Designing a nanobody against Nodulation protein L

A tryptophan sits on a strand of Nodulation protein L, our target, in a site it shares with a helical surface and several acidic side chains.

Target sequence: MDILERMRRGELIRLDDPEYPVIEELITRAFRITGELNAGYHDAAETRAVMSELTGELIDETTWIVPPFYTDFGRFTRFGRNAFMNCGCTFMDRGGITIGDGVLIGPGVKLITENHAEEPELRRHVYGRPIVIGRKAWIGAGATVLPGVTVGENAIVAAGAVVTGDVPANAIVGGVPARVIRNIRQ

Starting nanobody: EVQLVESGGGVVQPGGSLRLSCAASGFTFSNQVMYWYRQAAGIERELIASIFKETVPAYVDSVKGRFTISRDNSENTMYLQMNSLRAEDTGLYYCASSVKSSSPRLKDKKYWGQGTLVTVSS

Computed backbone of the complex, before any changes:
């Protein structure tokens, strides 16, 4: 099982792993690509082309992403159809990020799938837990979503919230840590 | 007038190779995102590869490692090198070029070629 598969499965990846240079190369690749993405102006088609190179999968023509965008990997991020992501977002995606169809992501949102080990003697090493943003969810400006969280379909994450656990479908959550405020109107 | 003309399609056995070309005219070729789409019978067109500049290619998973998109801006021509062809690669292959939308939230308009047929059969 190669290091990318181990990382995707959420195993603790040691910095001294013999295969770790594979990870370093891909991190460097992500910084080069996001550097190009974030330099100057790109129109929607150009942005999708660069983002598609970054993620390794073609992004649907109905999905629109506004630079700047930040990541240390990019290869484990997937965008659905009819999605929109505003500027200044950060996806730390070594644990996997799935953006469902019709999702709206406000500016400055952080989706963080990566953890350092809790044990001090292992602290330097990294593992990931996936984030899934369900279809038609709306992530408010400046919200942070922590590793392993699923945001249910149609859910709304209020601006500035810190989401530490799963968000039920159709719920509105807010605050630090985020709590359910109410359900959406239907 | 924007024109895109594909060529290079044909009949090939599984495991074989073809090189498709797309000759472009009527626009400044070097600063457009160029695309290859394919359409199998009874299925919607699918985007399979894109290229921005000469250095920013992208592919769907089903063709990665087998297909290579490239362009020669001095010849106003885009290419698709298709290797290790499979029966499921059979279809009509279109080149396309995007036209910027007046709004970032609207779909880009595309100019399309007429298509070139690729048939992979034993």
């Amino acid at each position: 099982m190669d290091i990318l598969e181990r990382m995707r499965r959420g195993e603790l990846i040691r910095l001294d792993d013999p295969e770790y240079p594979v990870i370093e190369e891909l991190i460097t690749r992500a910084f080069r690509i996001t550097g190009e993405l974030n330099a100057g102006y790109h129109d929607a088609a150009e942005t999708r082309a660069v983002m598609s190179e970054l993620t390794g999968e073609l992004i649907d023509e109905t999905t629109w992403i506004v630079p700047p965008f930040y990541t240390d990997f990019g290869r484990f991020t997937r965008f659905g159809r009819n999605a929109f992501m505003n500027c200044g977002c950060t996806f730390m995606d070594r644990g996997g990020i799935t953006i469902g169809d019709g999702v709206l992501i406000g500016p400055g949102v952080k989706l963080i799938t990566e953890n350092h080990a809790e044990e001090p003697e292992l602290r330097r090493h990294v593992y990931g837990r996936p984030i899934v943003i369900g279809r038609k969810a709306w992530i408010g400006a400046g919200a942070t979503v922590l590793p392993g969280v699923t945001v249910g379909e149609n859910a709304i994450v209020a601006a500035g919230a810190v989401v530490t656990g799963d968000v039920p479908a159709n719920a509105i959550v807010g605050g630090v840590p985020a709590r359910v405020i109410r359900n959406i109107r239907q | 007038e924007v024109q895109l003309v594909e060529s290079g399609g044909g009949v090939v056995q599984p495991g074989g190779s073809l090189r498709l070309s797309c000759a472009a005219s009527g626009f400044t070729f070097s600063n457009q995102v160029m695309y290859w789409y394919r359409q199998a019978a009874g299925i919607e067109r699918e985007l399979i590869a894109s290229i921005f500049k000469e250095t920013v290619p992208a592919y769907v998973d089903s063709v990665k490692g087998r297909f290579t998109i490239s362009r020669d801006n001095s010849e106003n021509t885009m290419y698709l090198q298709m290797n290790s062809l499979r029966a499921e690669d059979t279809g009509l292959y279109y080149c396309a070029s995007s036209v910027k939308s007046s709004s970032p939230r609207l779909k880009d308009k595309k100019y399309w070629g007429q298509g070139t047929l690729v048939t992979v059969s034993s």

All structures and binding outcomes here are computed predictions, with no experiment behind them. Each trial mutates the template, meaning the best design so far, and only a variant that ranks higher replaces it. Mutations are always in the nanobody, whose binding loops are CDR1, CDR2 and CDR3.

1. Problem: What do Phe52His in CDR2 and Ser98Val in CDR3 do? Solution: The variant ranks far lower. The template's Phe52 rests on target Glu46, Ala49 and Val50, while its Ser98 grazes target Ala45. The variant cannot be placed reliably. Polar histidine may suit that patch poorly, but either mutation could be responsible.

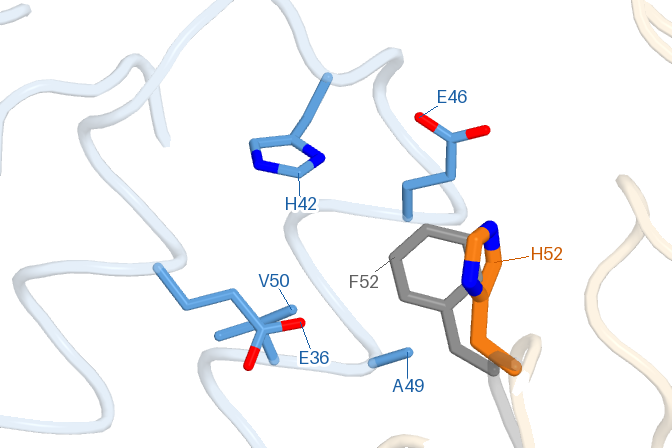
Phe52His overlaid on the template's pose, with the old side chain gray, the new one orange, and target residues including Glu46, Ala49 and Val50 blue. Each close-up shows one of several predicted models, with close polar atoms joined by dashes; the description keeps to bonds found in a majority of the models.

2. Problem: How does CDR3 respond to Arg105Asn and Asp108Trp? Solution: This pair ranks far lower. Binder Arg105 had touched target Phe84, while binder Asp108 made a salt bridge to target Arg48 and a hydrogen bond to target Ala45's backbone. No dependable pose emerges, perhaps because bulky, neutral tryptophan cannot replace the acid.

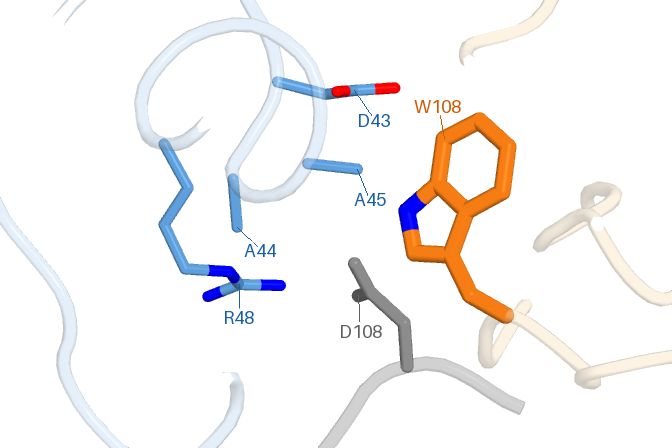
Asp108Trp overlaid on the template's pose, near target Ala45 and Arg48.

3. Problem: What about Phe52Leu with Pro104Gly in CDR3? Solution: The ranking is essentially unchanged. Leucine retains only target Ala49 from the old patch, and glycine gives up target Trp64. Binder contacts with target Phe84 and Glu61 also thin out. A smaller hydrophobic side chain seems adequate at position 52.

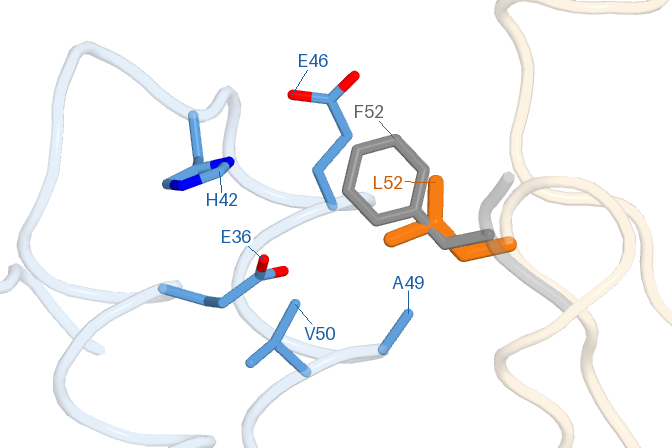
Phe52Leu beside target Glu46, Ala49 and Val50.

4. Problem: How does Phe52Asn fare alone? Solution: It ranks far lower. The ring that covered target Glu46, Ala49 and Val50 is gone, and the binder's placement becomes uncertain. Since leucine is tolerated, the likely need is for nonpolar surface, which a small amide supplies poorly.

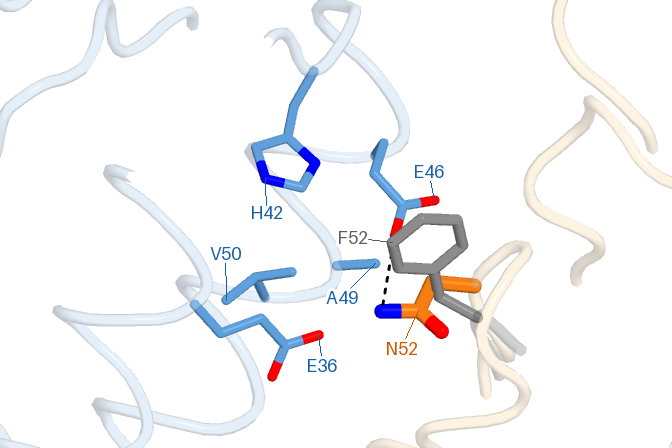
Phe52Asn with target Glu46, Ala49 and Val50.

5. Problem: What does Pro104Gly do by itself? Solution: It ranks about level with the template. Proline's packing and backbone hydrogen bond with target Trp64 disappear, as do other contacts, including the salt bridge from binder Lys100 to target Asp43. The contacts do not explain why the ranking holds.

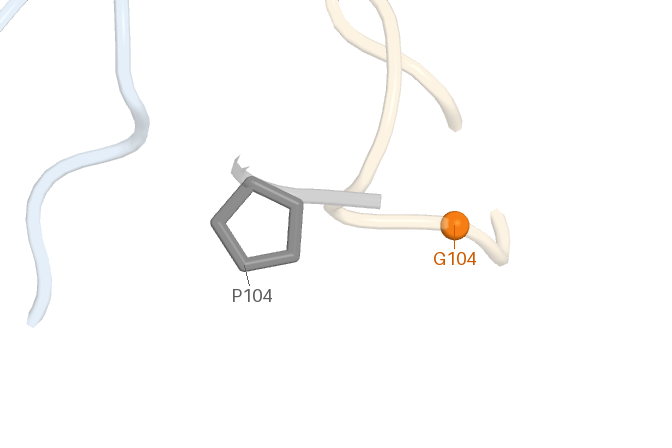
Pro104Gly, with the old binder overlaid on the new pose.

6. Problem: Where do Ala58Asp in CDR2 and Lys100Asn in CDR3 lead? Solution: The design ranks far lower. Binder Ala58 had nestled against target Ser52 and Leu58, and binder Lys100 had paired with target Asp43. The new arrangement is uncertain, but adding an acid and removing a positive charge could both hurt against this acidic surface.

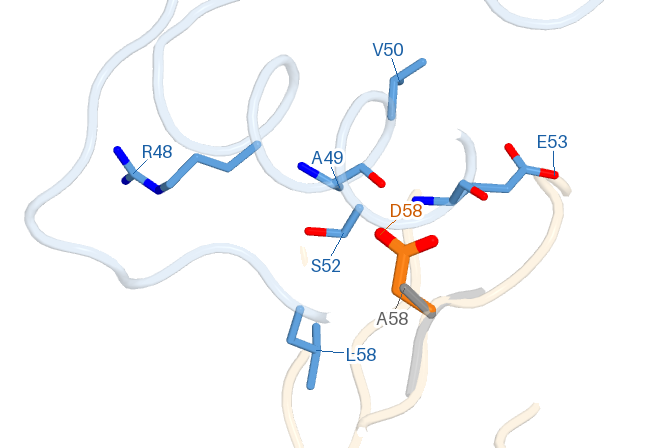
Ala58Asp overlaid on the template's pose, near target Ser52 and Leu58.

7. Problem: What happens with Val56Arg and Ala58Phe in CDR2? Solution: Together they rank far lower. The original valine lies against target Val50 and Glu53, and the alanine against target Ser52 and Leu58. Both replacements are much larger, so crowding is plausible, though there is no trustworthy pose to confirm it.

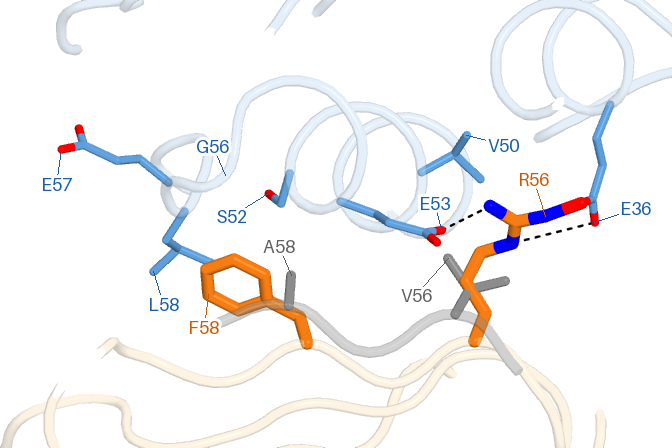
Val56Arg and Ala58Phe with target Val50, Ser52, Glu53 and Leu58.

8. Problem: How do Ser50Trp in CDR2 and Arg105Lys compare with the template? Solution: They rank far lower. The serine had just brushed target Leu58, and the arginine had met target Phe84. The variant finds no convincing placement. Lysine preserves the charge, making tryptophan's bulk a suspect, although neither mutation is tested alone.

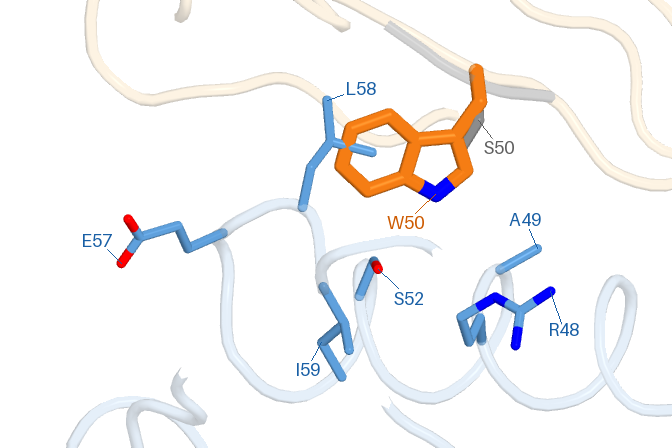
Ser50Trp overlaid on the template's pose, near target Ser52 and Leu58.

9. Problem: What does Leu106Pro do in CDR3? Solution: It ranks far higher and becomes the template. Leucine had no consistent partner, whereas proline lies against target Trp64. Proline rings pair well with aromatic faces and restrict the backbone, which may outweigh the packing lost at target Asp43, Glu61 and Phe84.

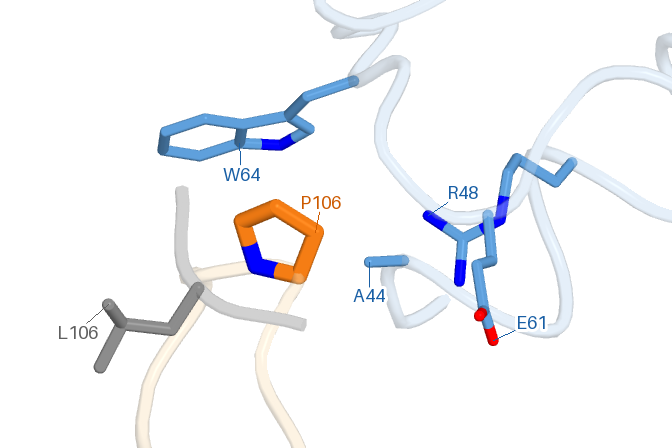
Leu106Pro with target Arg48, Glu61 and Trp64.

10. Problem: What follows from Val33Tyr in CDR1 plus Ala58Lys? Solution: The result ranks far lower than the new template. Binder Val33 had fitted against target Ala45, Glu46 and Ala49, and binder Ala58 against target Ser52 and Leu58. No reliable complex is predicted, possibly because these spots lack room for larger side chains.

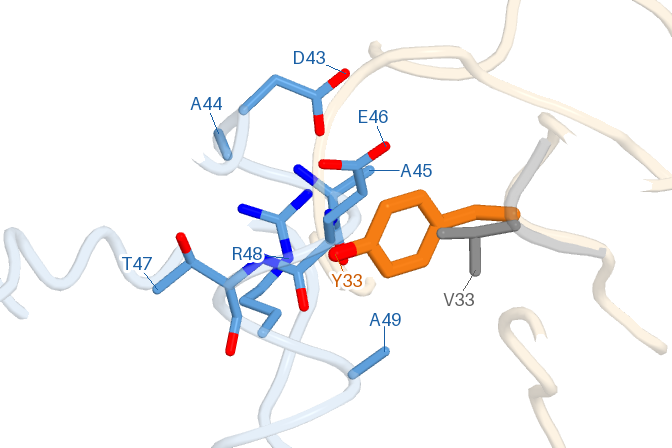
Val33Tyr overlaid on the template's pose, near target Ala45, Glu46 and Ala49.

11. Problem: How do Phe52Tyr and Pro104Gly fare together? Solution: They rank lower. Tyrosine keeps phenylalanine's target partners, which now include His42. Glycine only skims target Ala44 and Trp64, where proline had packed against the tryptophan, so position 104 looks the likelier cause.

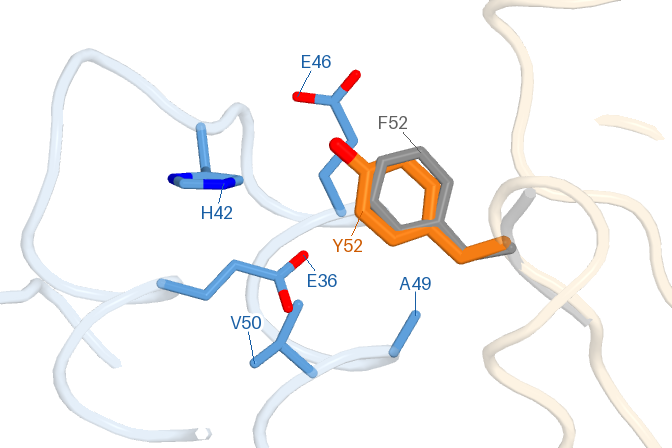
Phe52Tyr beside target His42, Glu46, Ala49 and Val50.

12. Problem: What does Pro104Gly alone do on this template? Solution: Here it ranks lower. Position 104 again loses target Trp64, but a mutation that was neutral in trial 5 now has a cost. With binder Pro106 present, the loop may depend more on both prolines meeting the tryptophan.

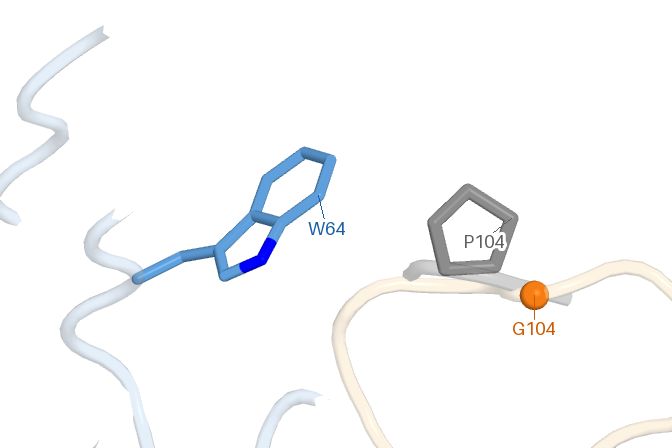
Pro104Gly with target Trp64.

13. Problem: What if Phe52Tyr comes with Arg105His? Solution: The variant ranks about the same. Tyrosine covers target Glu46, Ala49 and Val50, though not His42, and histidine drops arginine's faint contact with target Trp64. Either aromatic ring apparently provides enough nonpolar surface at position 52.

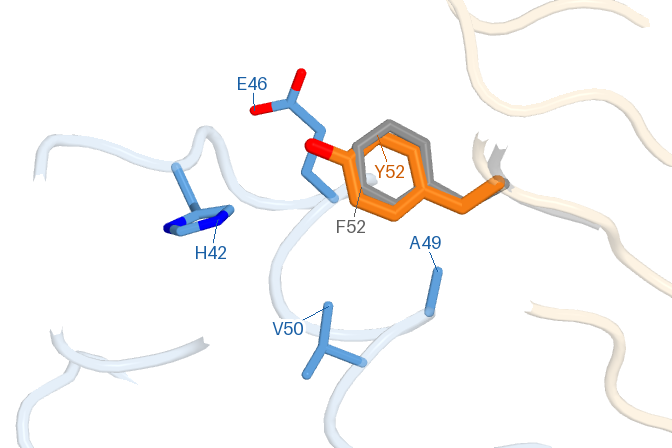
Phe52Tyr among target His42, Glu46, Ala49 and Val50.

14. Problem: What comes of Val56Ile in CDR2 with Lys107Pro in CDR3? Solution: The pair ranks higher, and both mutations carry forward. Isoleucine keeps valine's contacts with target Val50 and Glu53, while proline meets target Glu61 where lysine no longer had a steady partner. Binder Pro106 gains target Thr62, and binder Val60 leaves target Leu58. Fuller packing or a stiffer loop could explain the gain.

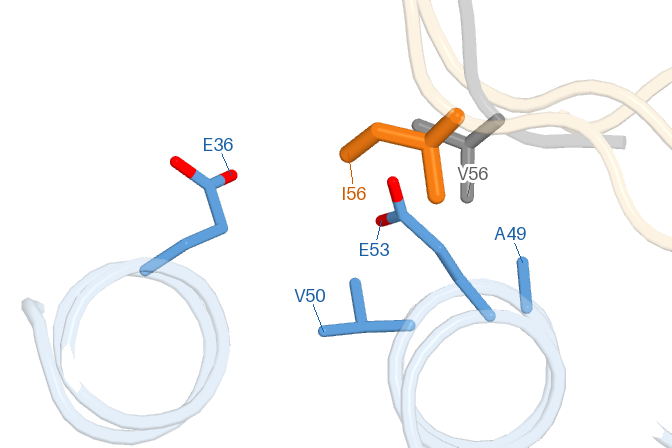
Val56Ile with target Glu36, Ala49, Val50 and Glu53.

15. Problem: What is the effect of Phe29Ile in CDR1 and Pro57Ile in CDR2? Solution: This design ranks higher and takes over as the template. Position 29 has no lasting target contact before or after, and position 57 only grazes target Glu53 in both. The contacts leave this gain unexplained.

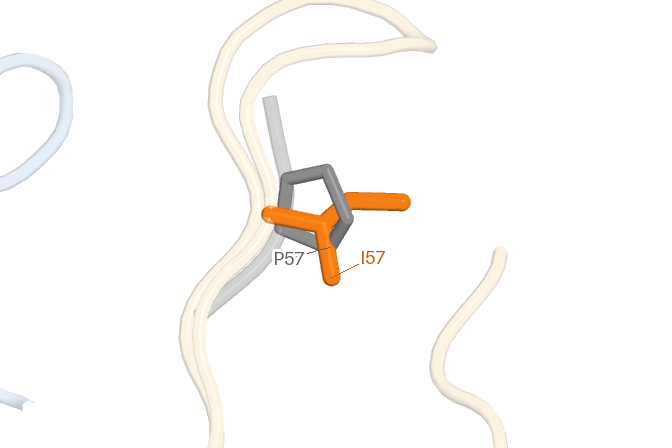
Close-up of Pro57Ile in the nanobody.

16. Problem: How does Pro106Trp fare? Solution: It ranks lower, so proline stays. The contact with target Trp64 is lost, and the new tryptophan finds no stable partner. As leucine also lacked one, proline's compact shape or backbone restraint probably matters more here than hydrophobic bulk.

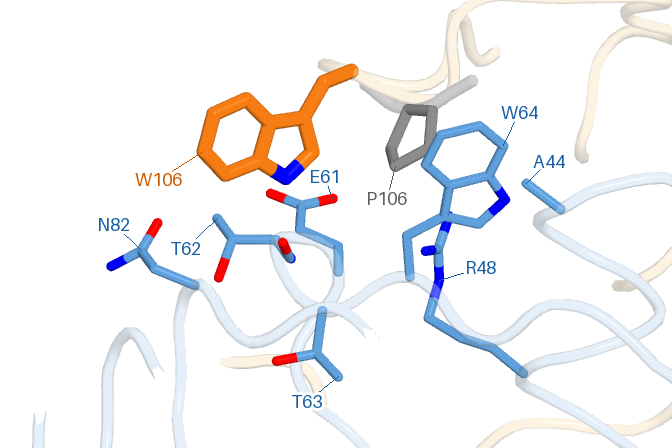
Pro106Trp with target Glu61, Thr62 and Trp64.

The best design overall comes from trial 15. It carries Phe29Ile, Val56Ile, Pro57Ile, Leu106Pro and Lys107Pro, ranks far higher than the start, and has a confidently predicted interface.

Final nanobody: EVQLVESGGGVVQPGGSLRLSCAASGFTISNQVMYWYRQAAGIERELIASIFKETIIAYVDSVKGRFTISRDNSENTMYLQMNSLRAEDTGLYYCASSVKSSSPRPPDKKYWGQGTLVTVSS

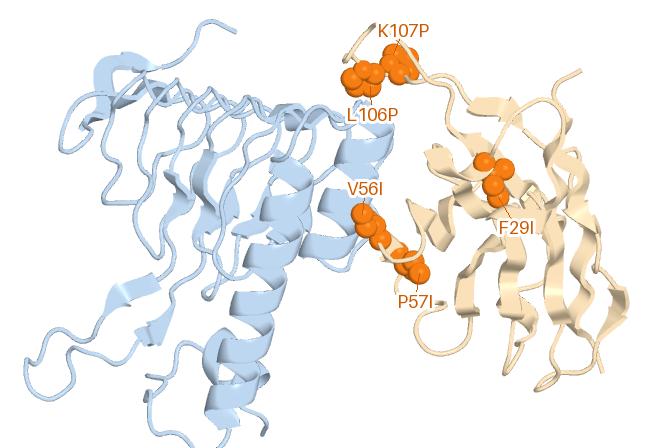
The final complex, with the target pale blue, the nanobody pale orange, and side chains that differ from the start as orange spheres.

What does this target want? The predictions favor a proline-rich CDR3, with binder Pro104, Arg105 and Pro106 gathered on target Trp64. Proline at 106 has the clearest support. Along the helical surface, they favor nonpolar binder residues: valine at 33, phenylalanine or tyrosine at 52 (leucine is tolerated in the starting design), and isoleucine at 56. A small alanine at binder position 58 sits against target Ser52 and Leu58.

Complementary charges complete the modelled interface. Binder Lys53, Lys100 and Lys110 pair with target Glu36, Glu46 and Glu61 respectively, and binder Asp108 pairs with target Arg48.

In the binder, the predictions argue against a small polar residue at 52, leucine or tryptophan at 106, and glycine at 104 once Pro106 is present. Bulk at 33, 50 or 108, arginine at 56, and bulk or charge at 58 also look unfavorable, though that evidence comes only from paired mutations.